# Mutating a minibinder against a bacterial DUF433 protein

The starting design was an 81-residue, three-helix minibinder aimed at a bacterial DUF433 domain-containing protein.

Target sequence: MTAEQKARLSEVIWVDPERLSGTPCFKGTRVPVQHLLDYIEGSSTIDEFFQDYPSVTREQVIQFLELGKDQLVECVSS

Starting binder: DNFFSFLNNFFNKIFIRIILKIIYALMKRVGAERAKKLQEFKEKVKEFQKKQQQGEEVSEEEKEELAKLAKEAVEEFKELL

The two are predicted to dock like this:
């Protein structure tokens, strides 16, 4: 990952130091990123995700997906 | 530093699965013609995931195609948000 990508990632994702699991969560929340994936994979809608986890914004999800896309592009281009 | 190392492994191991799940969600919401194209994308992403898990080499052409598919899938999914 580039220094720019690491900086962008730290604005979107964090690990709560008080959680021993080290599960990455959306910044400023204790909502694991994995919960988004579970909603996408299951029968639930993305709107239901935001209803269930109102602390997570649509912008945070967009930034997460764009960072993942950019990381994948960098990985395959190297 | 351990934080960024953990997240880098998270993205390298999991984001291909995220792309597959996004493609699947899109197939449920688009018409048959677009769903057929997304099915082709899904199969290519699965082949890449298998090679990555087995440590096989991926050609530069396959890498570029995967990047293009990932960009397209994410852009279409953002319109659902």

The binder's first helix laid Leu7, Phe10, Phe11, Ile14, Phe15 and Ile18 across a largely hydrophobic target surface that included Leu9, Pro24, Leu37 and Phe64. Its third helix ran along the target from Val76 to Ile62, and its terminal Leu81 nestled against target Ile46, Phe50 and Val61.

All structures and binding changes here were computed, not measured. Each round mutated the best design so far, called the parent.

## Round 1: Lys63Met and Ala67Lys

With Lys63Met and Ala67Lys applied, predicted binding stayed flat. These third-helix positions rested on target Val76 and Val73, respectively, before and after. Lysine's hydrocarbon stem can cover a valine much as methionine does, which may explain the tolerance. The parent was kept.

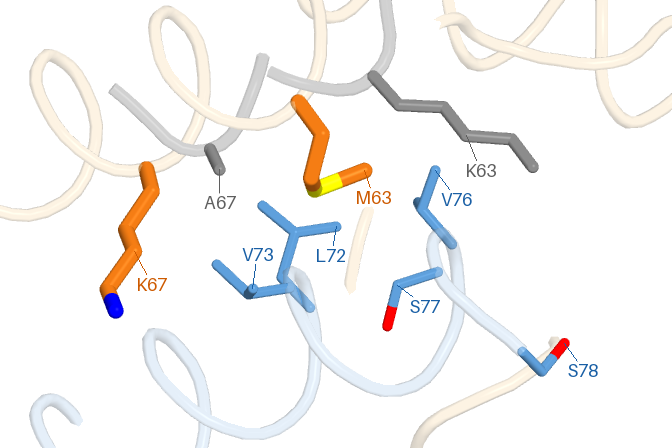
Lys63Met and Ala67Lys near target Val73 and Val76, with old side chains gray, new ones orange and target residues blue. The close-ups each come from a single predicted structure, whose polar contacts are dashed; only those that persist from model to model count as bonds in the text.

## Round 2: Phe6Ile and Ile22Arg

The predicted effect of Phe6Ile and Ile22Arg was a reduction in binding. In the parent's first helix, Phe6 lay on target Pro24, while Ile22 grazed target Ile40 and Leu65. The mutant could not be placed reliably on the target, leaving the cause uncertain. Losing a ring against proline or bringing charge near nonpolar residues could each have hurt. Both mutations were discarded.

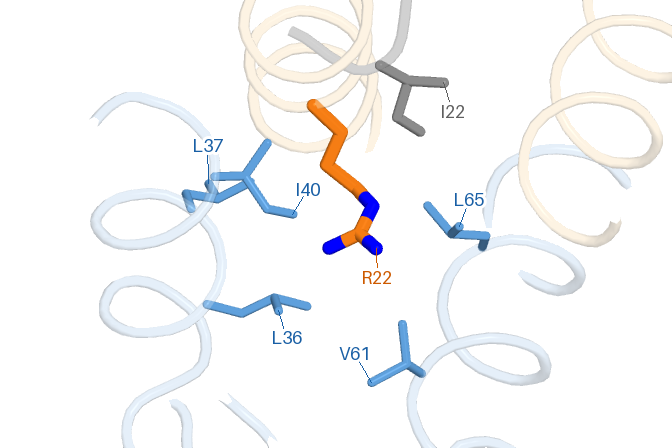
Ile22Arg beside target Leu37, Ile40 and Leu65.

## Round 3: Glu60Ser and Val74Ile

Given Glu60Ser and Val74Ile in the third helix, modelled binding stayed level. Serine gave up a marginal touch on target Val76. Isoleucine kept valine's contact with target Lys69 but lost Leu65, so the extra carbon bought no new packing. The parent stood.

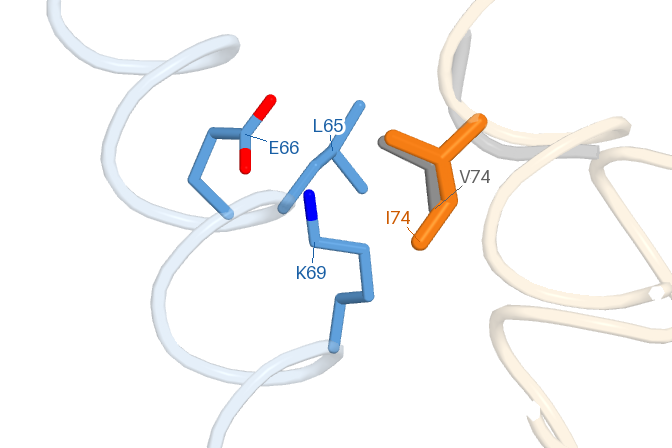
Val74Ile with target Leu65, Glu66 and Lys69.

## Round 4: Phe6Tyr and Ile16Val

The takeaway for Phe6Tyr and Ile16Val was that predicted binding held steady. Tyrosine stayed on target Pro24 and added a hydrogen bond to the backbone of target Gly22, while the shorter valine lost target Leu72. Binder Asp1 also formed a salt bridge with target Lys6. Gains and losses may have cancelled, and neither mutation was retained.

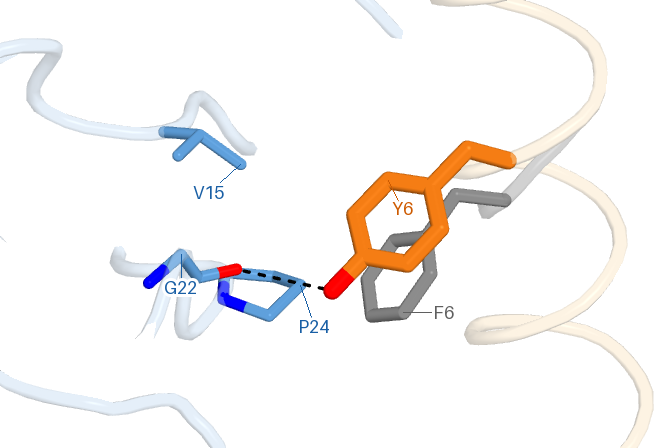
Phe6Tyr with target Val15, Gly22 and Pro24.

## Round 5: Phe4His and Ile18Leu

When Phe4His and Ile18Leu were introduced, expected binding stayed flat. Histidine lay against target Lys6 as phenylalanine had. Leucine kept target Leu37 and Phe64 and also reached Leu65, but binder Leu7 slipped off target Pro24. The parent was unchanged.

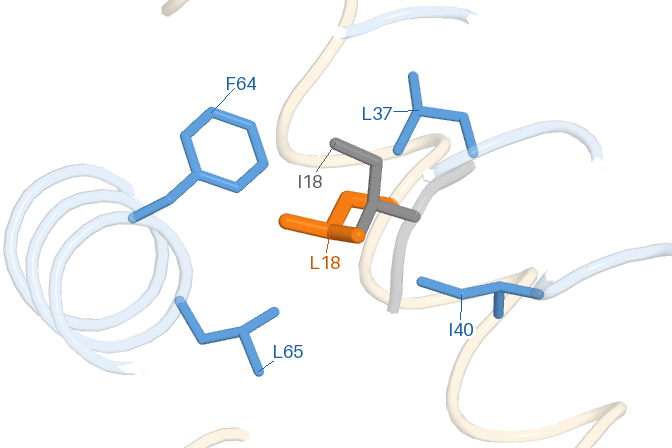
Ile18Leu among target Leu37, Phe64 and Leu65.

## Round 6: Phe4Lys and Asn8Tyr

Judged against the parent, the computed effect of Phe4Lys and Asn8Tyr was neutral. The new lysine made no lasting contact with the like-charged target Lys6. Tyrosine kept target Met1 but lost asparagine's hydrogen bond to Gln71. Elsewhere, binder Phe77 gained target Ile46 and binder Leu7 lost target Pro24. Neither original side chain looked essential, though the mutations were not adopted.

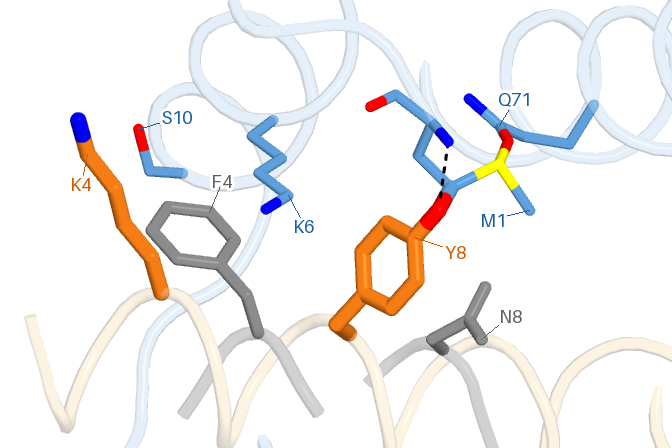
Phe4Lys and Asn8Tyr near target Met1, Lys6 and Gln71.

## Round 7: Phe15Glu and Phe77Trp

With Phe15Glu and Phe77Trp, predicted binding dropped. Phe15 had covered target Gly68 and Lys69, and Phe77, in the third helix, had rested on target Ile40 and Leu65. No dependable bound structure emerged. Glutamate may have been a poor cover for the flat surface at glycine, or tryptophan too bulky for its site. The parent stayed.

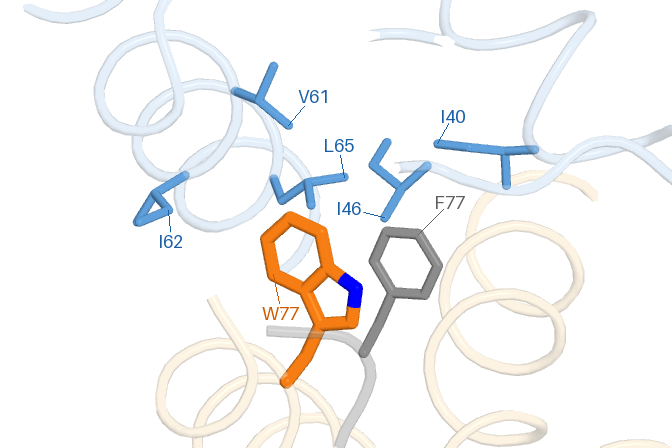
Phe77Trp near target Ile40, Ile46 and Leu65.

## Round 8: Phe3Val and Leu81Val

For Phe3Val and Leu81Val, the prediction was that binding held steady. Val3 lost target Trp14 and only brushed Val15, which binder Phe6 now contacted. Val81 lost target Ile46 and Val61 but kept Phe50, Ile62 and the backbone hydrogen bond to Arg58, which it also packed against. Smaller hydrophobic residues seemed adequate at both ends of the chain, but were not carried forward.

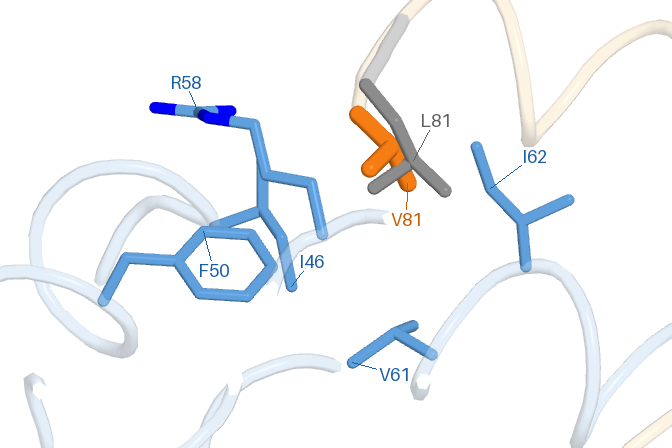
Leu81Val with target Ile46, Phe50, Arg58 and Ile62.

## Round 9: Phe4Ala and Leu80Val

With Phe4Ala and Leu80Val applied, computed binding stayed flat. Alanine only skimmed target Lys6, position 80 remained at the fringe of target Ile46, and binder Asn8 lost target Met1. Position 4 had now accepted histidine, lysine and alanine, suggesting that its ring contributed little. The parent was kept.

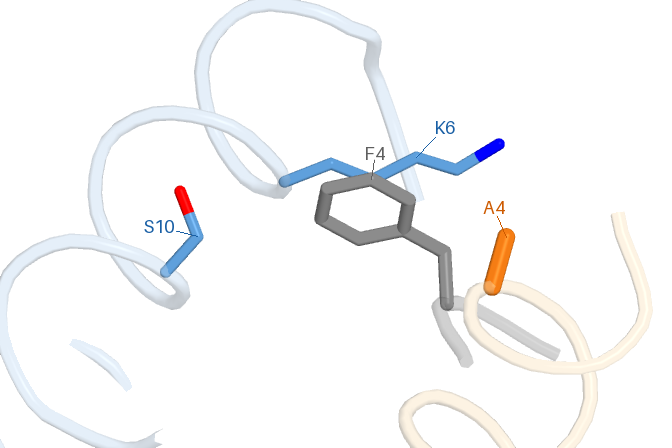
Phe4Ala beside target Lys6 and Ser10.

## Round 10: Leu66Gln and Ala70Val

The modelled effect of Leu66Gln and Ala70Val on binding was neutral. The polar glutamine let go of target Leu72, while valine turned alanine's light touch on target Lys69 and Leu72 into real packing, perhaps compensating. Binder Lys78 lost target Ile62. Neither mutation was kept.

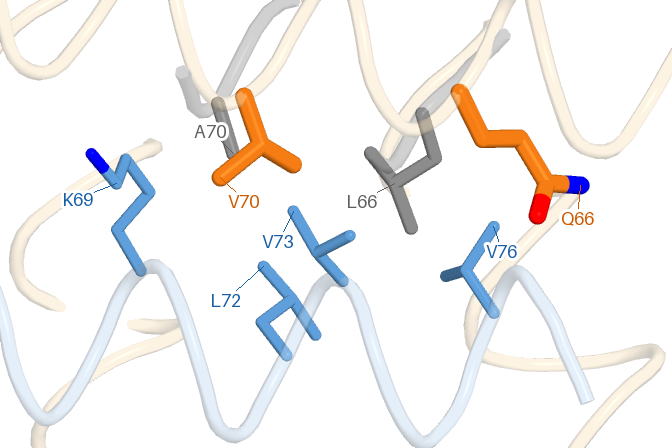
Leu66Gln and Ala70Val near target Lys69 and Leu72.

## Round 11: Ile18Leu and Tyr24Lys

Given Ile18Leu and Tyr24Lys, predicted binding rose sharply. Leucine again added target Leu65 to Leu37 and Phe64. Further along the first helix, Tyr24 had made no stable contact, whereas lysine formed a salt bridge with target Glu41. Binder Asp1 paired with target Lys6, binder Ile14 reached target Val33, and binder Arg17 settled on target Leu37, although binder Lys78 lost target Ile62.

Ile18Leu had brought no gain alongside Phe4His, which hints at Lys24 or the combination, but neither was tested alone. This design became the parent.

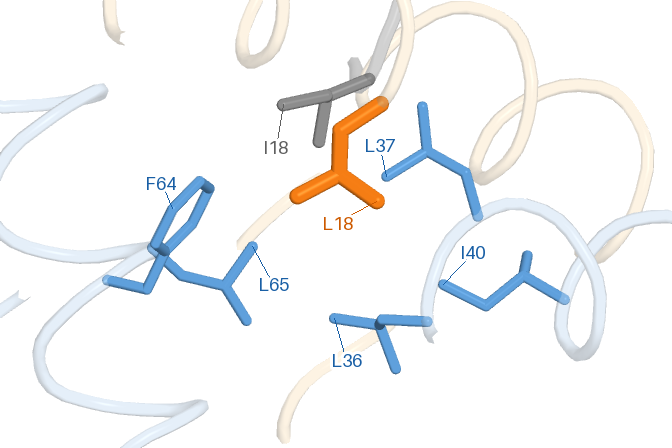
Ile18Leu among target Leu36, Leu37, Phe64 and Leu65.

## Round 12: Phe6Tyr and Phe11Trp

The takeaway for Phe6Tyr and Phe11Trp was that predicted binding deteriorated badly. Tyr6 stayed on target Pro24. Phe11 had been enclosed by target Leu9, Ile13, Phe64, Leu67, Gly68 and Gln71, and tryptophan kept all but Gln71. Binder Leu7 lost target Ile13, binder Phe10 lost target Pro24, and binder Asn12 lost a hydrogen bond to target Gln71. New polar contacts at target Ile40 and Glu41 did not compensate.

Since Tyr6 had been tolerated earlier, the likelier cause was tryptophan crowding the pocket and shifting the helix. Both mutations were dropped.

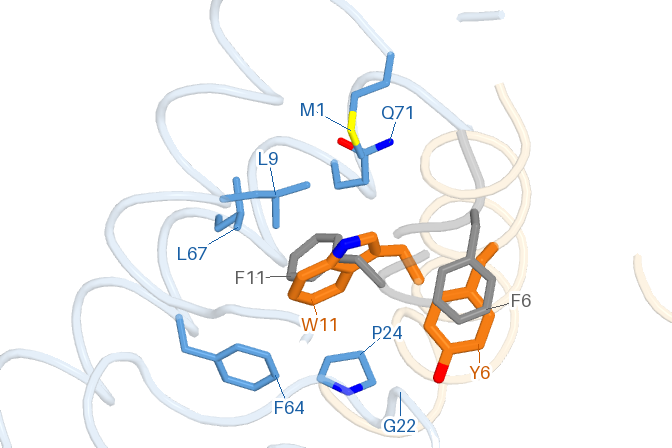
Phe6Tyr and Phe11Trp with target Leu9, Pro24, Phe64 and Gln71.

## Round 13: Glu64Gln and Ala67Pro

When Glu64Gln and Ala67Pro were applied, predicted binding went up. Glutamine lost the contact Glu64 had with target Val76, and proline rested on target Val73 and Val76 as alanine had, so these contacts do not explain the gain. Elsewhere, binder Ile14 gained target Gln34, binder Phe48 gained target Val76, and binder Lys63 gained target Ser77. Proline usually strains a helix, but may have reseated this one favorably. The pair entered the parent.

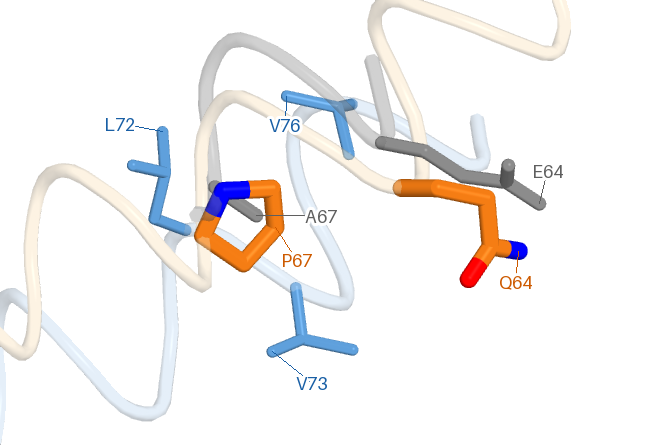
Glu64Gln and Ala67Pro near target Leu72, Val73 and Val76.

## Round 14: Arg17Asp and Lys28Glu

Against the new parent, the expected effect of Arg17Asp and Lys28Glu was a large reduction in binding. Arg17 had hydrogen-bonded to target Gln34 and lain across Leu37, and the short aspartate did neither. Glu28 lost a faint touch on target Gly42, and binder Leu7 and Phe11 also shed contacts. Both mutations put negative charge on the helix that passed target Glu41, so repulsion may have contributed. The parent stood.

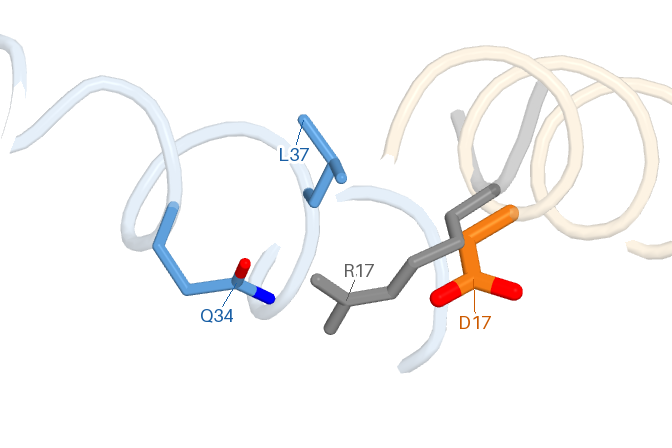
Arg17Asp beside target Gln34 and Leu37.

## Round 15: Asp1Glu and Leu81Met

With Asp1Glu and Leu81Met, computed binding dropped steeply. Glutamate kept the charge but not the salt bridge to target Lys6. Methionine lost target Phe50 while holding the other contacts of Leu81. Binder Phe10 lost target Val33 and binder Lys63 lost target Ser77, while binder Phe48 gained target Cys75. Either chain end could have been responsible, and neither mutation was kept.

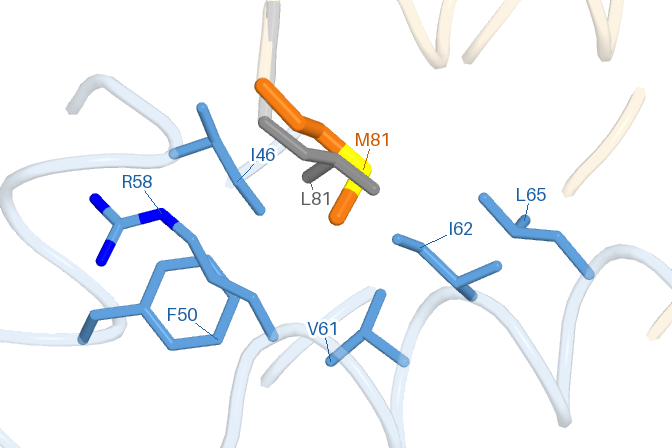
Leu81Met with target Ile46, Phe50, Arg58 and Ile62.

## Round 16: Asp1Asn and Lys71Arg

For Asp1Asn and Lys71Arg, the prediction was that binding deteriorated greatly. Arginine rested on target Lys69 as lysine had, but the uncharged asparagine lost the bridge to target Lys6. Binder Phe10 and Ile14 came off target Val33, and Ile14 also left target Gln34. The parallel with the previous round suggested that Asp1 helped seat the first helix, although it was never mutated alone and its bridge had brought no net gain in round 4. The parent was retained.

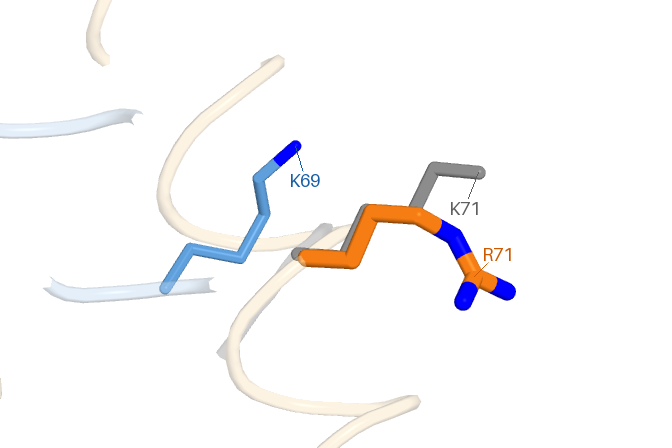
Lys71Arg beside target Lys69.

## The final design

The best design came from round 13 and carried Ile18Leu, Tyr24Lys, Glu64Gln and Ala67Pro. It was predicted to bind far better than the start, with a confidently modelled interface.

Final binder: DNFFSFLNNFFNKIFIRLILKIIKALMKRVGAERAKKLQEFKEKVKEFQKKQQQGEEVSEEEKQELPKLAKEAVEEFKELL

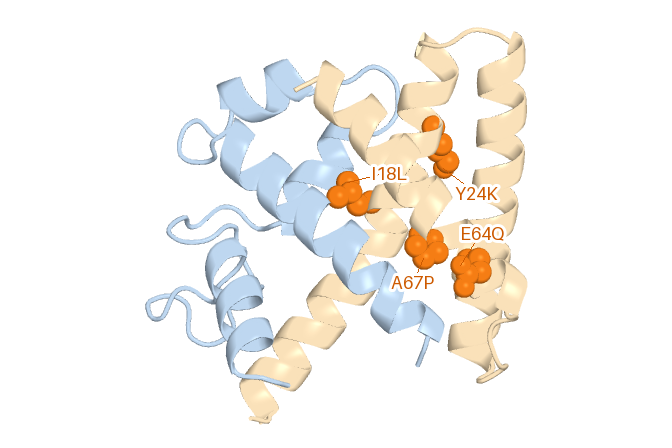
The final complex, with the target pale blue, the binder pale orange and side chains that differ from the start as orange spheres.

## What this target wants

The predictions favored a hydrophobic first-helix face of Leu7, Phe10, Phe11, Ile14, Phe15 and Leu18, with phenylalanine rather than tryptophan in the pocket around position 11. A second nonpolar anchor came from binder Phe77 and Leu81, against target Ile40, Leu65, Ile46 and Phe50. Binder Pro67 lay on target Val73 and Val76, though its benefit was inseparable from Gln64.

Around this core, the models favored complementary polar groups: binder Asp1 at target Lys6, a long hydrogen-bond donor at position 17 for target Gln34, and lysines near target Glu41. In the final model, binder Lys21 rather than Lys24 held that salt bridge. Positions 3, 4, 60 and 80 appeared permissive.

The predictions argued against replacing Asp1, adding acids at positions 15, 17 or 28, charging position 22, removing the ring at position 6, or enlarging Phe11 or Phe77. Each of these cautions rests on paired mutations, so individual blame remains an inference.